# Changing a nanobody against a GST N-terminal domain, residue by residue

The surface this nanobody covers is made of a short strand, the loops around it and neighbouring helices, with hydrophobic and aromatic side chains lying beside a cluster of acidic ones. It belongs to a GST N-terminal domain-containing protein from a Clostridia bacterium. All structures and outcomes here are computed estimates of how good the interface is, and no experiment supports them.

Target sequence: MLKLYGTTACPSCRRVLEFARKHNIEVEEKDISTDEQSVKEVLEIGGKRQVPLLVDESANISMYESEEIIDYLKQKYVKEDSLLD

Starting nanobody: QVQLQESGGGLVQAGGSLRLSCAASGRGFSNYGIGWFRQAPGKEREFVATINSNGGRTYYTDSVKGRFTISRDNAKNTVYLQMNSLKPDDTAVYYCAANSYGLASIIGTGGYDYWGQGTQVTVSS

Modelled complex:
């Protein structure tokens, strides 16, 4: 399960979601601007209200920075020849 | 596969400095992101600082930002943590760890497959 903590006003969060959509990577969005439980989760995981925060539960990974998040998704979830299937 | 060994720990007075080294053996060190974590007595291991595989990106926990600097020398297979303005709260066993993604922003221990044995840092008041 991939979760992305973010807000609707966050351009970096939007870049991650657009990358995931383009490559058919399923991501659960957690909006900290409207959901107090998601705020609590972000604070427990990262210690601050910083977004985007990606959580990959299958690998027990938590990480920041949209460019690194995209690189992580490329390495783990994007296959070069996926269109040939 | 990489093996990691920390060195440079010790006892220092508050306000002092130490430099930790994380020396790697084995192959592929230049492909790994390297992180420093610490564990104080009775606490869980916590993220301190990371550096990506080529050294172009670093990331720091807020409590050390501006005081600690991570760097790497891939020719010597070594990562350094320069610790300045040390405080008693920095007292912990410090571990270096490697992630195979080569990334600097992974803050949880789950992304790190290889760990050193740790080096003790003690900061007295």
């Amino acid at each position: 399960m991939l979760k992305l903590y973010g807000t609707t006003a966050c351009p970096s969060c939007r870049r991650v979601l657009e990358f995931a959509r383009k490559h058919n990577i399923e991501v659960e969005e957690k909006d900290i601007s409207t959901d107090e439980q998601s705020v609590k989760e972000v604070l427990e995981i990262g210690g601050k209200r910083q977004v985007p925060l990606l959580v990959d539960e299958s690998a027990n990974i938590s990480m920041y920075e949209s460019e690194e998040i995209i690189d992580y998704l490329k390495q783990k979830y994007v296959k070069e020849d996926s269109l040939l299937d | 596969q990489v093996q990691l060994q920390e060195s440079g720990g010790g006892l220092v007075q508050a306000g002092g400095s130490l430099r930790l080294s994380c020396a790697a053996s084995g192959r592929g060190f230049s492909n790994y992101g390297i992180g420093w974590f610490r564990q104080a007595p009775g606490k869980e291991r916590e993220f301190v600082a990371t550096i990506n595989s080529n050294g172009g990106r670093t990331y720091y926990t807020d409590s050390v930002k501006g005081r600690f600097t991570i760097s790497r020398d891939n020719a010597k297979n070594t990562v350094y943590l320069q610790m300045n303005s040390l405080k008693p709260d920095d007292t912990a066993v410090y571990y270096c760890a490697a992630n195979s993604y080569g990334l600097a922003s992974i803050i949880g221990t789950g992304g790190y497959d290889y760990w050193g044995q740790g080096t003790q840092v003690t900061v007295s008041s």

Numbering runs sequentially along each chain and follows no antibody scheme. The nanobody's CDR3 loop lies along target residues I61 to Y64 and reaches the helix carrying E68, Y72 and Q75. Each mutant is compared with the baseline, the best design so far, which is initially the starting nanobody.

## I to L at position 107

In CDR3, I107 makes a backbone-to-backbone hydrogen bond with target S62 and rests against S62 and Y64. With leucine, predicted affinity decreases sharply.

The mutant cannot be placed reliably on the target. Since the two side chains are the same size, shape probably matters: isoleucine branches next to the backbone, which favors the extended conformation used in strand pairing.

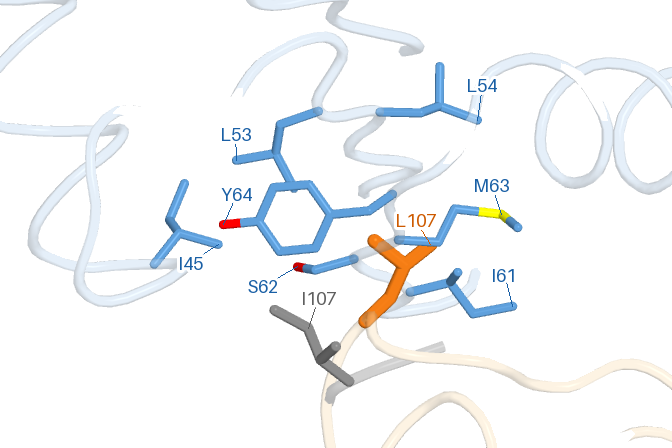
I to L at position 107, laid onto the baseline pose near target S62, M63 and Y64, with the old side chain gray, the new one orange and target residues blue. These views use one predicted model apiece and draw its polar contacts as dashes; a bond that most other predictions lack is treated as absent in the text.

## S to D at position 105

The binder's S105 pairs its backbone with target Y64, touches Y64, E65 and E68, and hydrogen-bonds to E68. The aspartate mutant scores far below the baseline.

No trustworthy binding geometry emerges. A likely cause is repulsion, as the change puts a negative charge beside the target's E65 and E68.

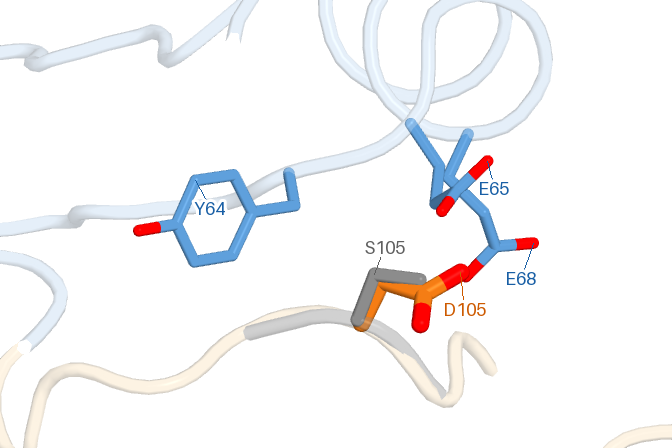
S to D at position 105, with target Y64, E65 and E68.

## Y to R at position 101

Y101 of CDR3 lies against target I61, Y72 and Q75, and its backbone hydrogen-bonds to Q75. Arginine makes the modelled interaction weaker.

R101 hydrogen-bonds to Q75 but gives up the packing, which suggests that a flexible, charged side chain suits this partly hydrophobic patch poorly. Distant contacts shift too: binder R57 and Y59 trade their bonds to target E67 and Q50 for bonds to E65.

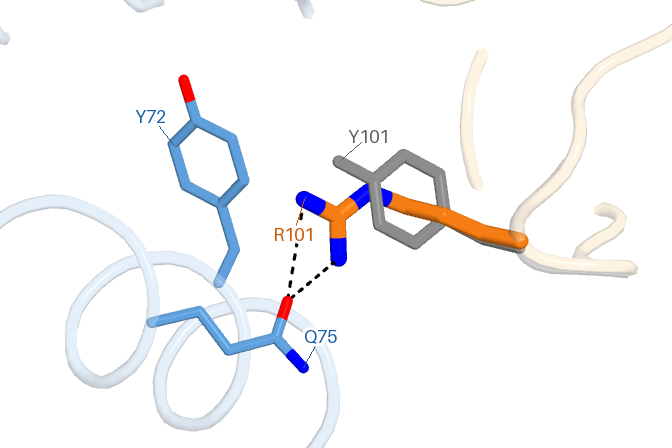
Y to R at position 101, with the old binder laid onto the new pose beside target Y72 and Q75.

## S to G at position 105

Serine here touches target Y64, E65 and E68 and hydrogen-bonds to E68, whereas glycine has no side chain. Predicted affinity increases, and this mutant becomes the baseline.

G105 keeps only the backbone pairing with Y64. Elsewhere, binder R57 gains a salt bridge to target E68, while binder L103 loses contact with it. Removing the serine may relieve a tight spot or free E68 for a charged partner.

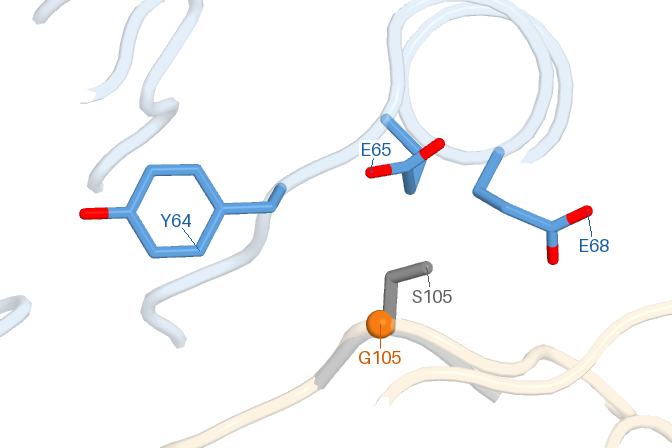
S to G at position 105, beside target Y64, E65 and E68.

## G to L at position 105

The binder's G105 meets the target only through its backbone bond to Y64. Leucine in its place is predicted to be very harmful.

L105 keeps that bond and adds contact with target Y64, E65 and E68, but binder R57 loses its salt bridge to E68. A bulky nonpolar group plausibly crowds the glutamates and screens them from water. More contact need not mean a better interface.

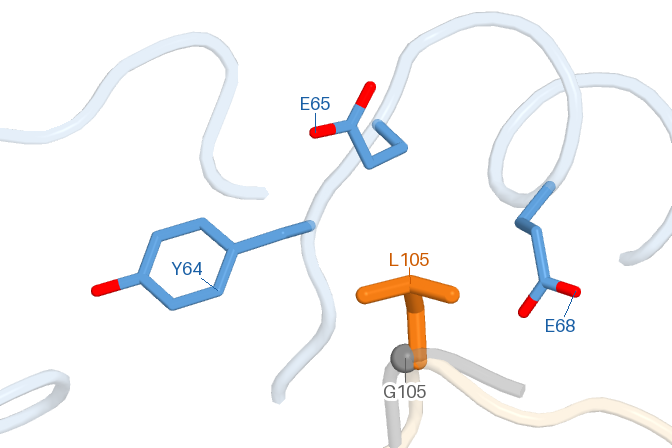
G to L at position 105, with target Y64, E65 and E68.

## I to L at position 106

I106 in CDR3 sits against target M63. The leucine mutant scores about level with the baseline, so isoleucine stays.

L106 also rests on M63. Methionine is flexible and can probably accommodate either hydrophobic shape, in contrast to the outcome of the same swap at binder position 107.

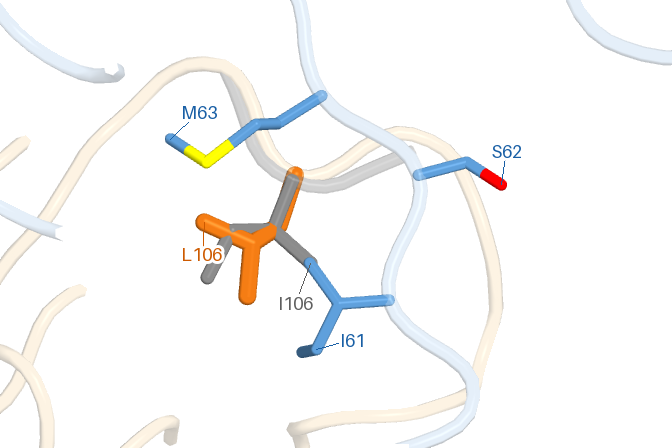
I to L at position 106, near target I61, S62 and M63.

## R to M at position 57

From CDR2, R57 lies against target E67 and E68 and forms salt bridges with both. Methionine is predicted to be harmless but no improvement, and arginine is kept.

M57 still touches E68, without any charge pairing. The salt bridges may add little net benefit, as is common where water competes for the charges. This also cautions against crediting the gain from G105 to a salt bridge alone.

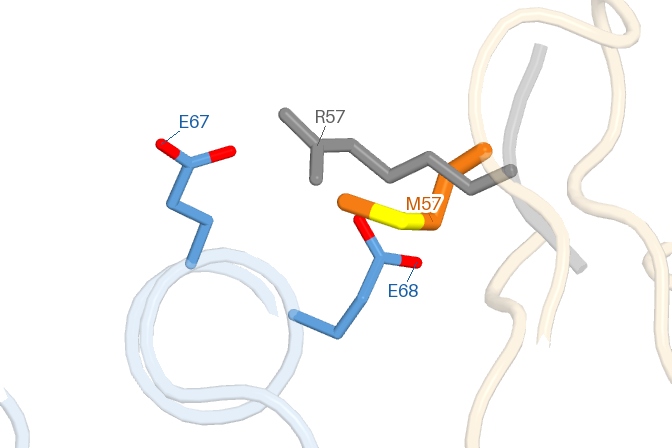
R to M at position 57, with target E67 and E68.

## A to G at position 104

The binder's A104 hydrogen-bonds through its backbone to target E68. Changing it to glycine leaves predicted affinity essentially unchanged, and the baseline stands.

G104 makes the same bond. Because this contact belongs to the main chain, the alanine methyl group appears dispensable.

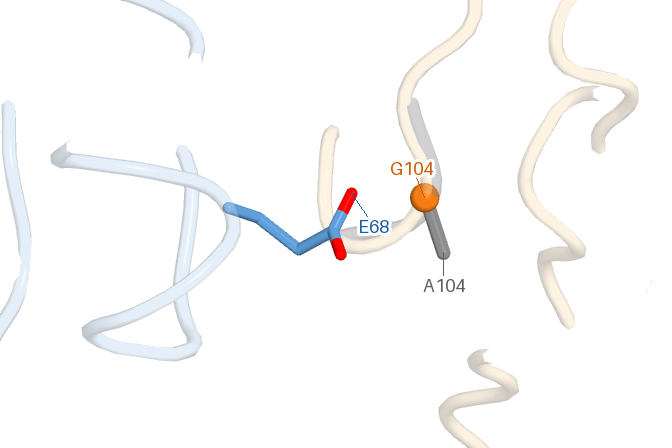
A to G at position 104, beside target E68.

## G to S at position 108

G108 of CDR3 only grazes target S62. With serine, the modelled interaction gets stronger, and the change joins G105 in the baseline.

S108 hydrogen-bonds to the backbone of target N60 and S62 and nestles against I61 and S62. A small hydroxyl group seems well suited to the exposed polar groups of this strand, extending the pairing made by the binder's I107.

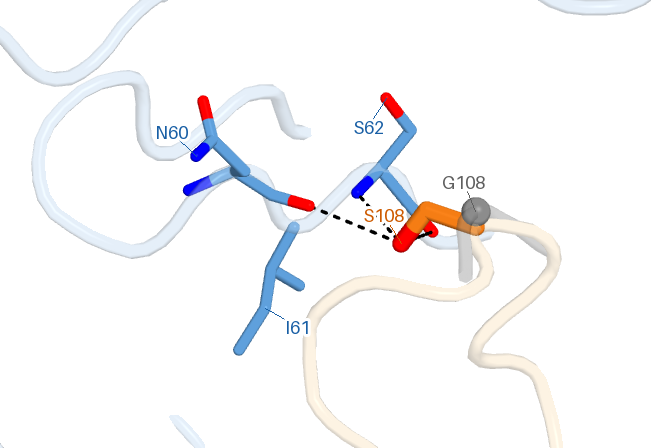
G to S at position 108, with target N60, I61 and S62.

## S to A at position 108

Alanine removes the hydroxyl from binder S108, the residue that bonds to the backbone of target N60 and S62. The mutant scores below the baseline.

A108 makes only faint contact with those residues. The comparison isolates the hydroxyl and suggests that serine's advantage comes from hydrogen bonding more than from simply having a side chain.

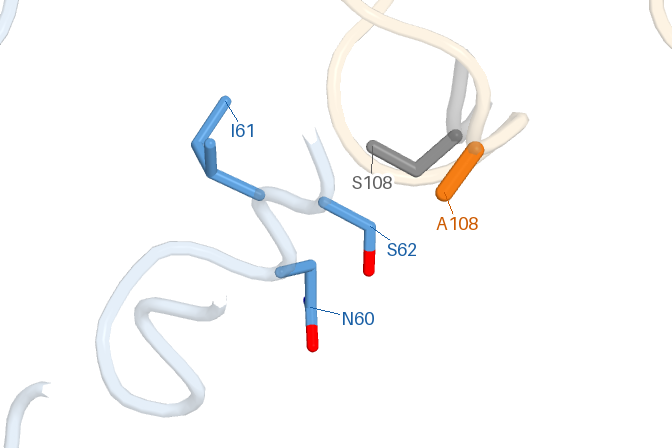
S to A at position 108, near target N60, I61 and S62.

## G to W at position 111

Further along CDR3, G111 brushes target A59 and I61. Tryptophan makes the modelled interaction much weaker.

The prediction settles on no dependable pose, so new contacts cannot be read. There may be no room for so large a ring, or the loop may need a backbone shape that glycine adopts easily.

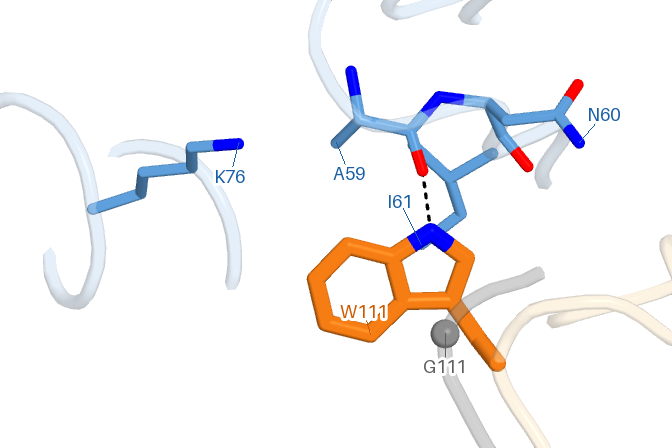
G to W at position 111, with target A59, N60, I61 and K76.

## S to G at position 100

The binder's S100 has only a glancing contact with target Q75. Glycine scores about the same and is not carried forward.

G100 has no persistent contact with the target. The serine probably contributes little to the interface, leaving little to lose.

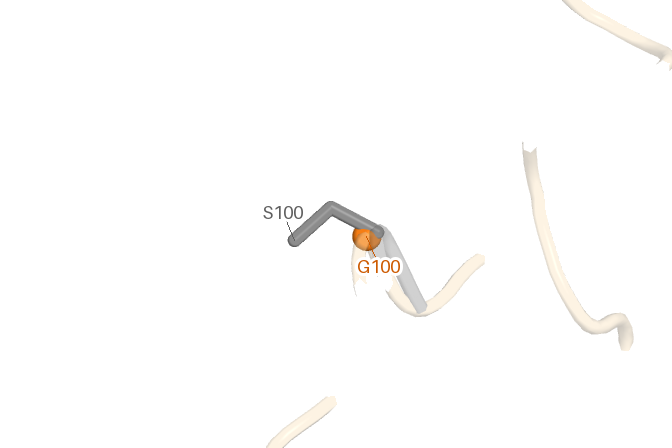
S to G at position 100, with no target residue close enough to be drawn.

## Y to F at position 101

Binder Y101 leans on target I61, Y72 and Q75, and phenylalanine is the same ring without the hydroxyl. Predicted affinity holds steady, and tyrosine remains.

F101 reproduces the packing and the backbone bond to Q75, so the hydroxyl appears unnecessary.

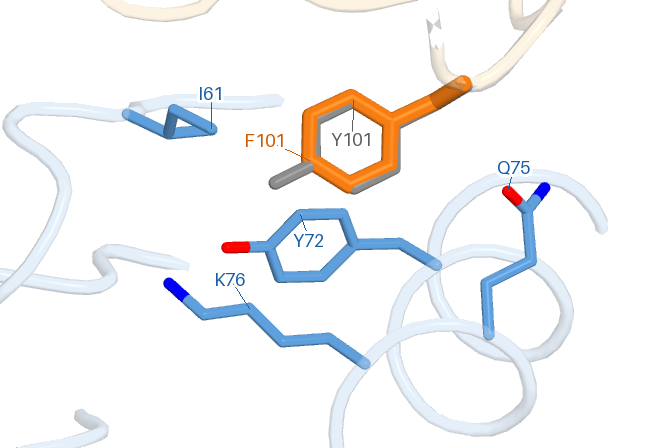
Y to F at position 101, among target I61, Y72, Q75 and K76.

## Y to V at position 101

Valine replaces the ring that contacts target I61, Y72 and Q75 with a short, branched group. The change is predicted to be harmless, though it brings no gain and is not kept.

V101 no longer reaches I61 but still touches Y72 and Q75 and keeps the backbone bond. A modest hydrophobic contact with the helix seems sufficient, even without an aromatic ring.

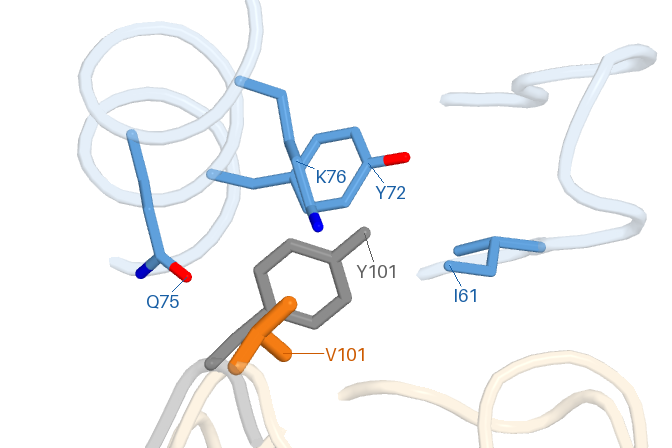
Y to V at position 101, with target I61, Y72, Q75 and K76.

## S to D at position 108

The binder's S108 bonds to the backbone of target N60 and S62 and touches I61. With aspartate, predicted affinity decreases.

D108 still contacts I61 and hydrogen-bonds to S62, but the link to N60 is gone. Serine can both donate and accept hydrogen bonds, while a charged aspartate side chain only accepts, which may explain the poorer match.

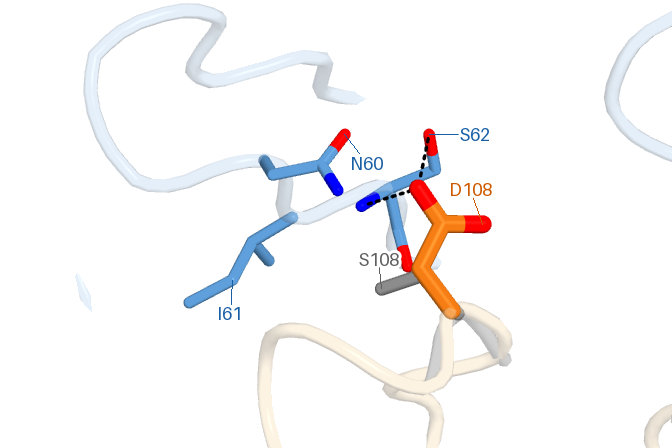
S to D at position 108, beside target N60, I61 and S62.

## S to Q at position 100

Binder S100, just within reach of target Q75, becomes the longer glutamine. The modelled interaction is neither stronger nor weaker to any clear degree, so serine stays.

Despite its length, Q100 finds no stable partner on the target. Together with the glycine mutant, this suggests a position outside the working interface.

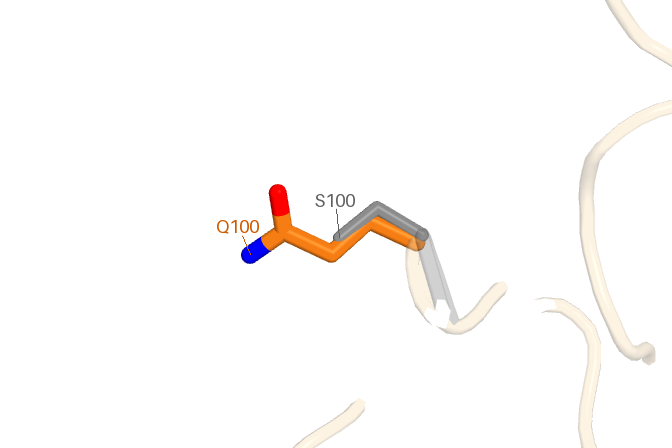
S to Q at position 100, where no target residue lies near enough to appear.

## I to T at position 106

The binder's I106 rests against target M63. Threonine shares its branching but is smaller and polar. This mutant scores far below the baseline.

T106 only skims S62 and M63. Binder L103 picks up contact with M63, while binder S108 loses its packing against target I61. Given that leucine is tolerated, the likely requirement is enough hydrophobic bulk to cover the methionine.

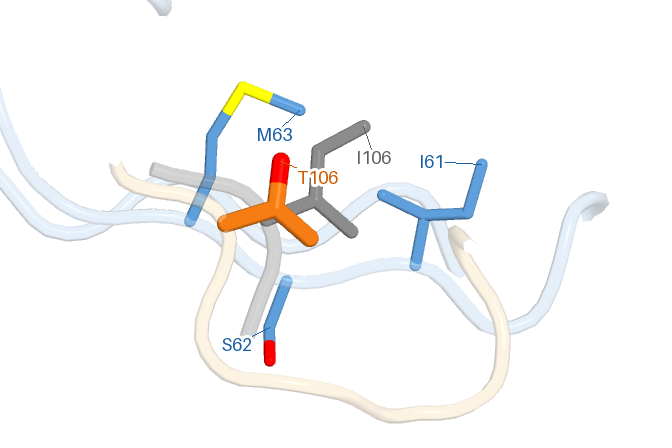
I to T at position 106, with target I61, S62 and M63.

## I to Y at position 107

I107 of the binder pairs with the backbone of target S62 and sits against S62 and Y64. Tyrosine is predicted to be strongly harmful.

The complex has no reliable modelled arrangement. The ring may be too large for the space, and like leucine it lacks isoleucine's branch next to the backbone.

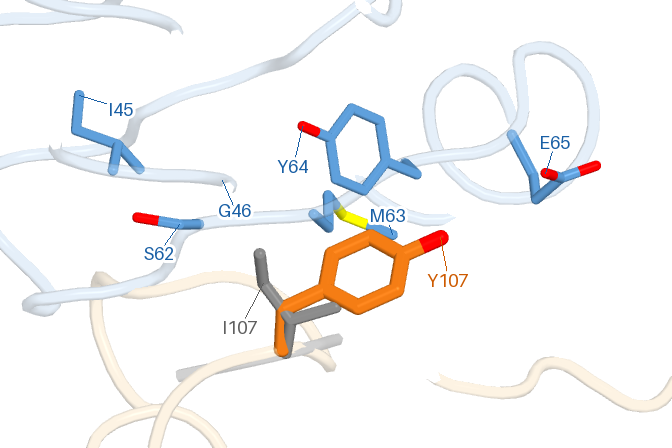
I to Y at position 107, laid onto the baseline pose near target I45, G46 and S62 to E65.

## Y to E at position 101

Glutamate puts a negative charge where binder Y101 meets target I61, Y72 and Q75. The modelled interaction gets weaker.

E101 retains contact with Y72 and the backbone bond to Q75 but loses the packing against I61 and Q75. Both charges tried here score lower while phenylalanine and valine are tolerated, which points to a preference for uncharged, largely hydrophobic side chains.

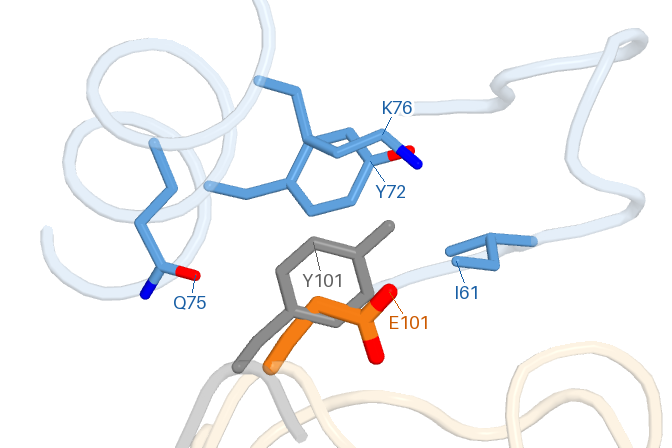
Y to E at position 101, with target I61, Y72, Q75 and K76.

## The design with G105 and S108

The best design overall carries S to G at position 105 and G to S at position 108. It scores far above the starting nanobody, and its interface is predicted with confidence.

Final nanobody: QVQLQESGGGLVQAGGSLRLSCAASGRGFSNYGIGWFRQAPGKEREFVATINSNGGRTYYTDSVKGRFTISRDNAKNTVYLQMNSLKPDDTAVYYCAANSYGLAGIISTGGYDYWGQGTQVTVSS

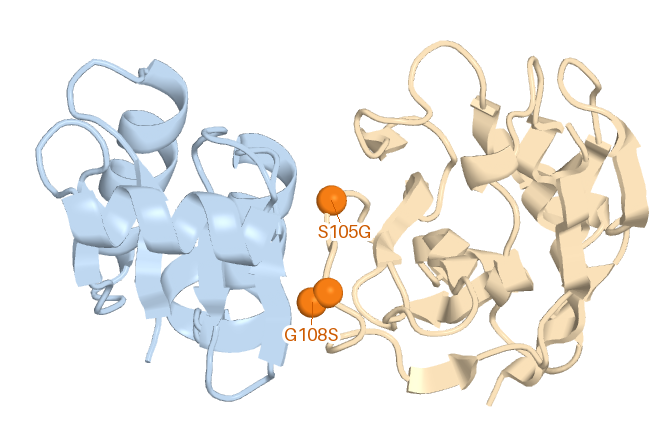
The whole final complex, with the target pale blue, the binder pale orange and the side chains that differ from the start as orange spheres.

## What this target wants from a binder

The predictions favor a CDR3 whose backbone pairs with target S62 and Y64, with binder positions 105 to 108 carrying the core of the interface. Glycine does best at 105, next to the target's glutamates. Position 106 needs a hydrophobic side chain such as isoleucine or leucine against target M63. At 107, isoleucine is far ahead of both alternatives tried, and at 108 serine is preferred, with its hydroxyl reaching the target's backbone.

Around this core, the predictions allow more freedom. Binder position 101 accepts tyrosine, phenylalanine or valine against target Y72 and Q75, and positions 57, 100 and 104 tolerate the changes tried. Binder Y59 bonds to target Q50, D62 pairs with target K48, and L103 rests on target D71 and Y72, but their importance is untested.

The predictions argue against aspartate or leucine at 105, threonine at 106, leucine or tyrosine at 107, alanine or aspartate at 108, a charge at 101 and tryptophan at 111. On this surface, they favor side chains that fit closely around the paired backbones over added bulk or charge.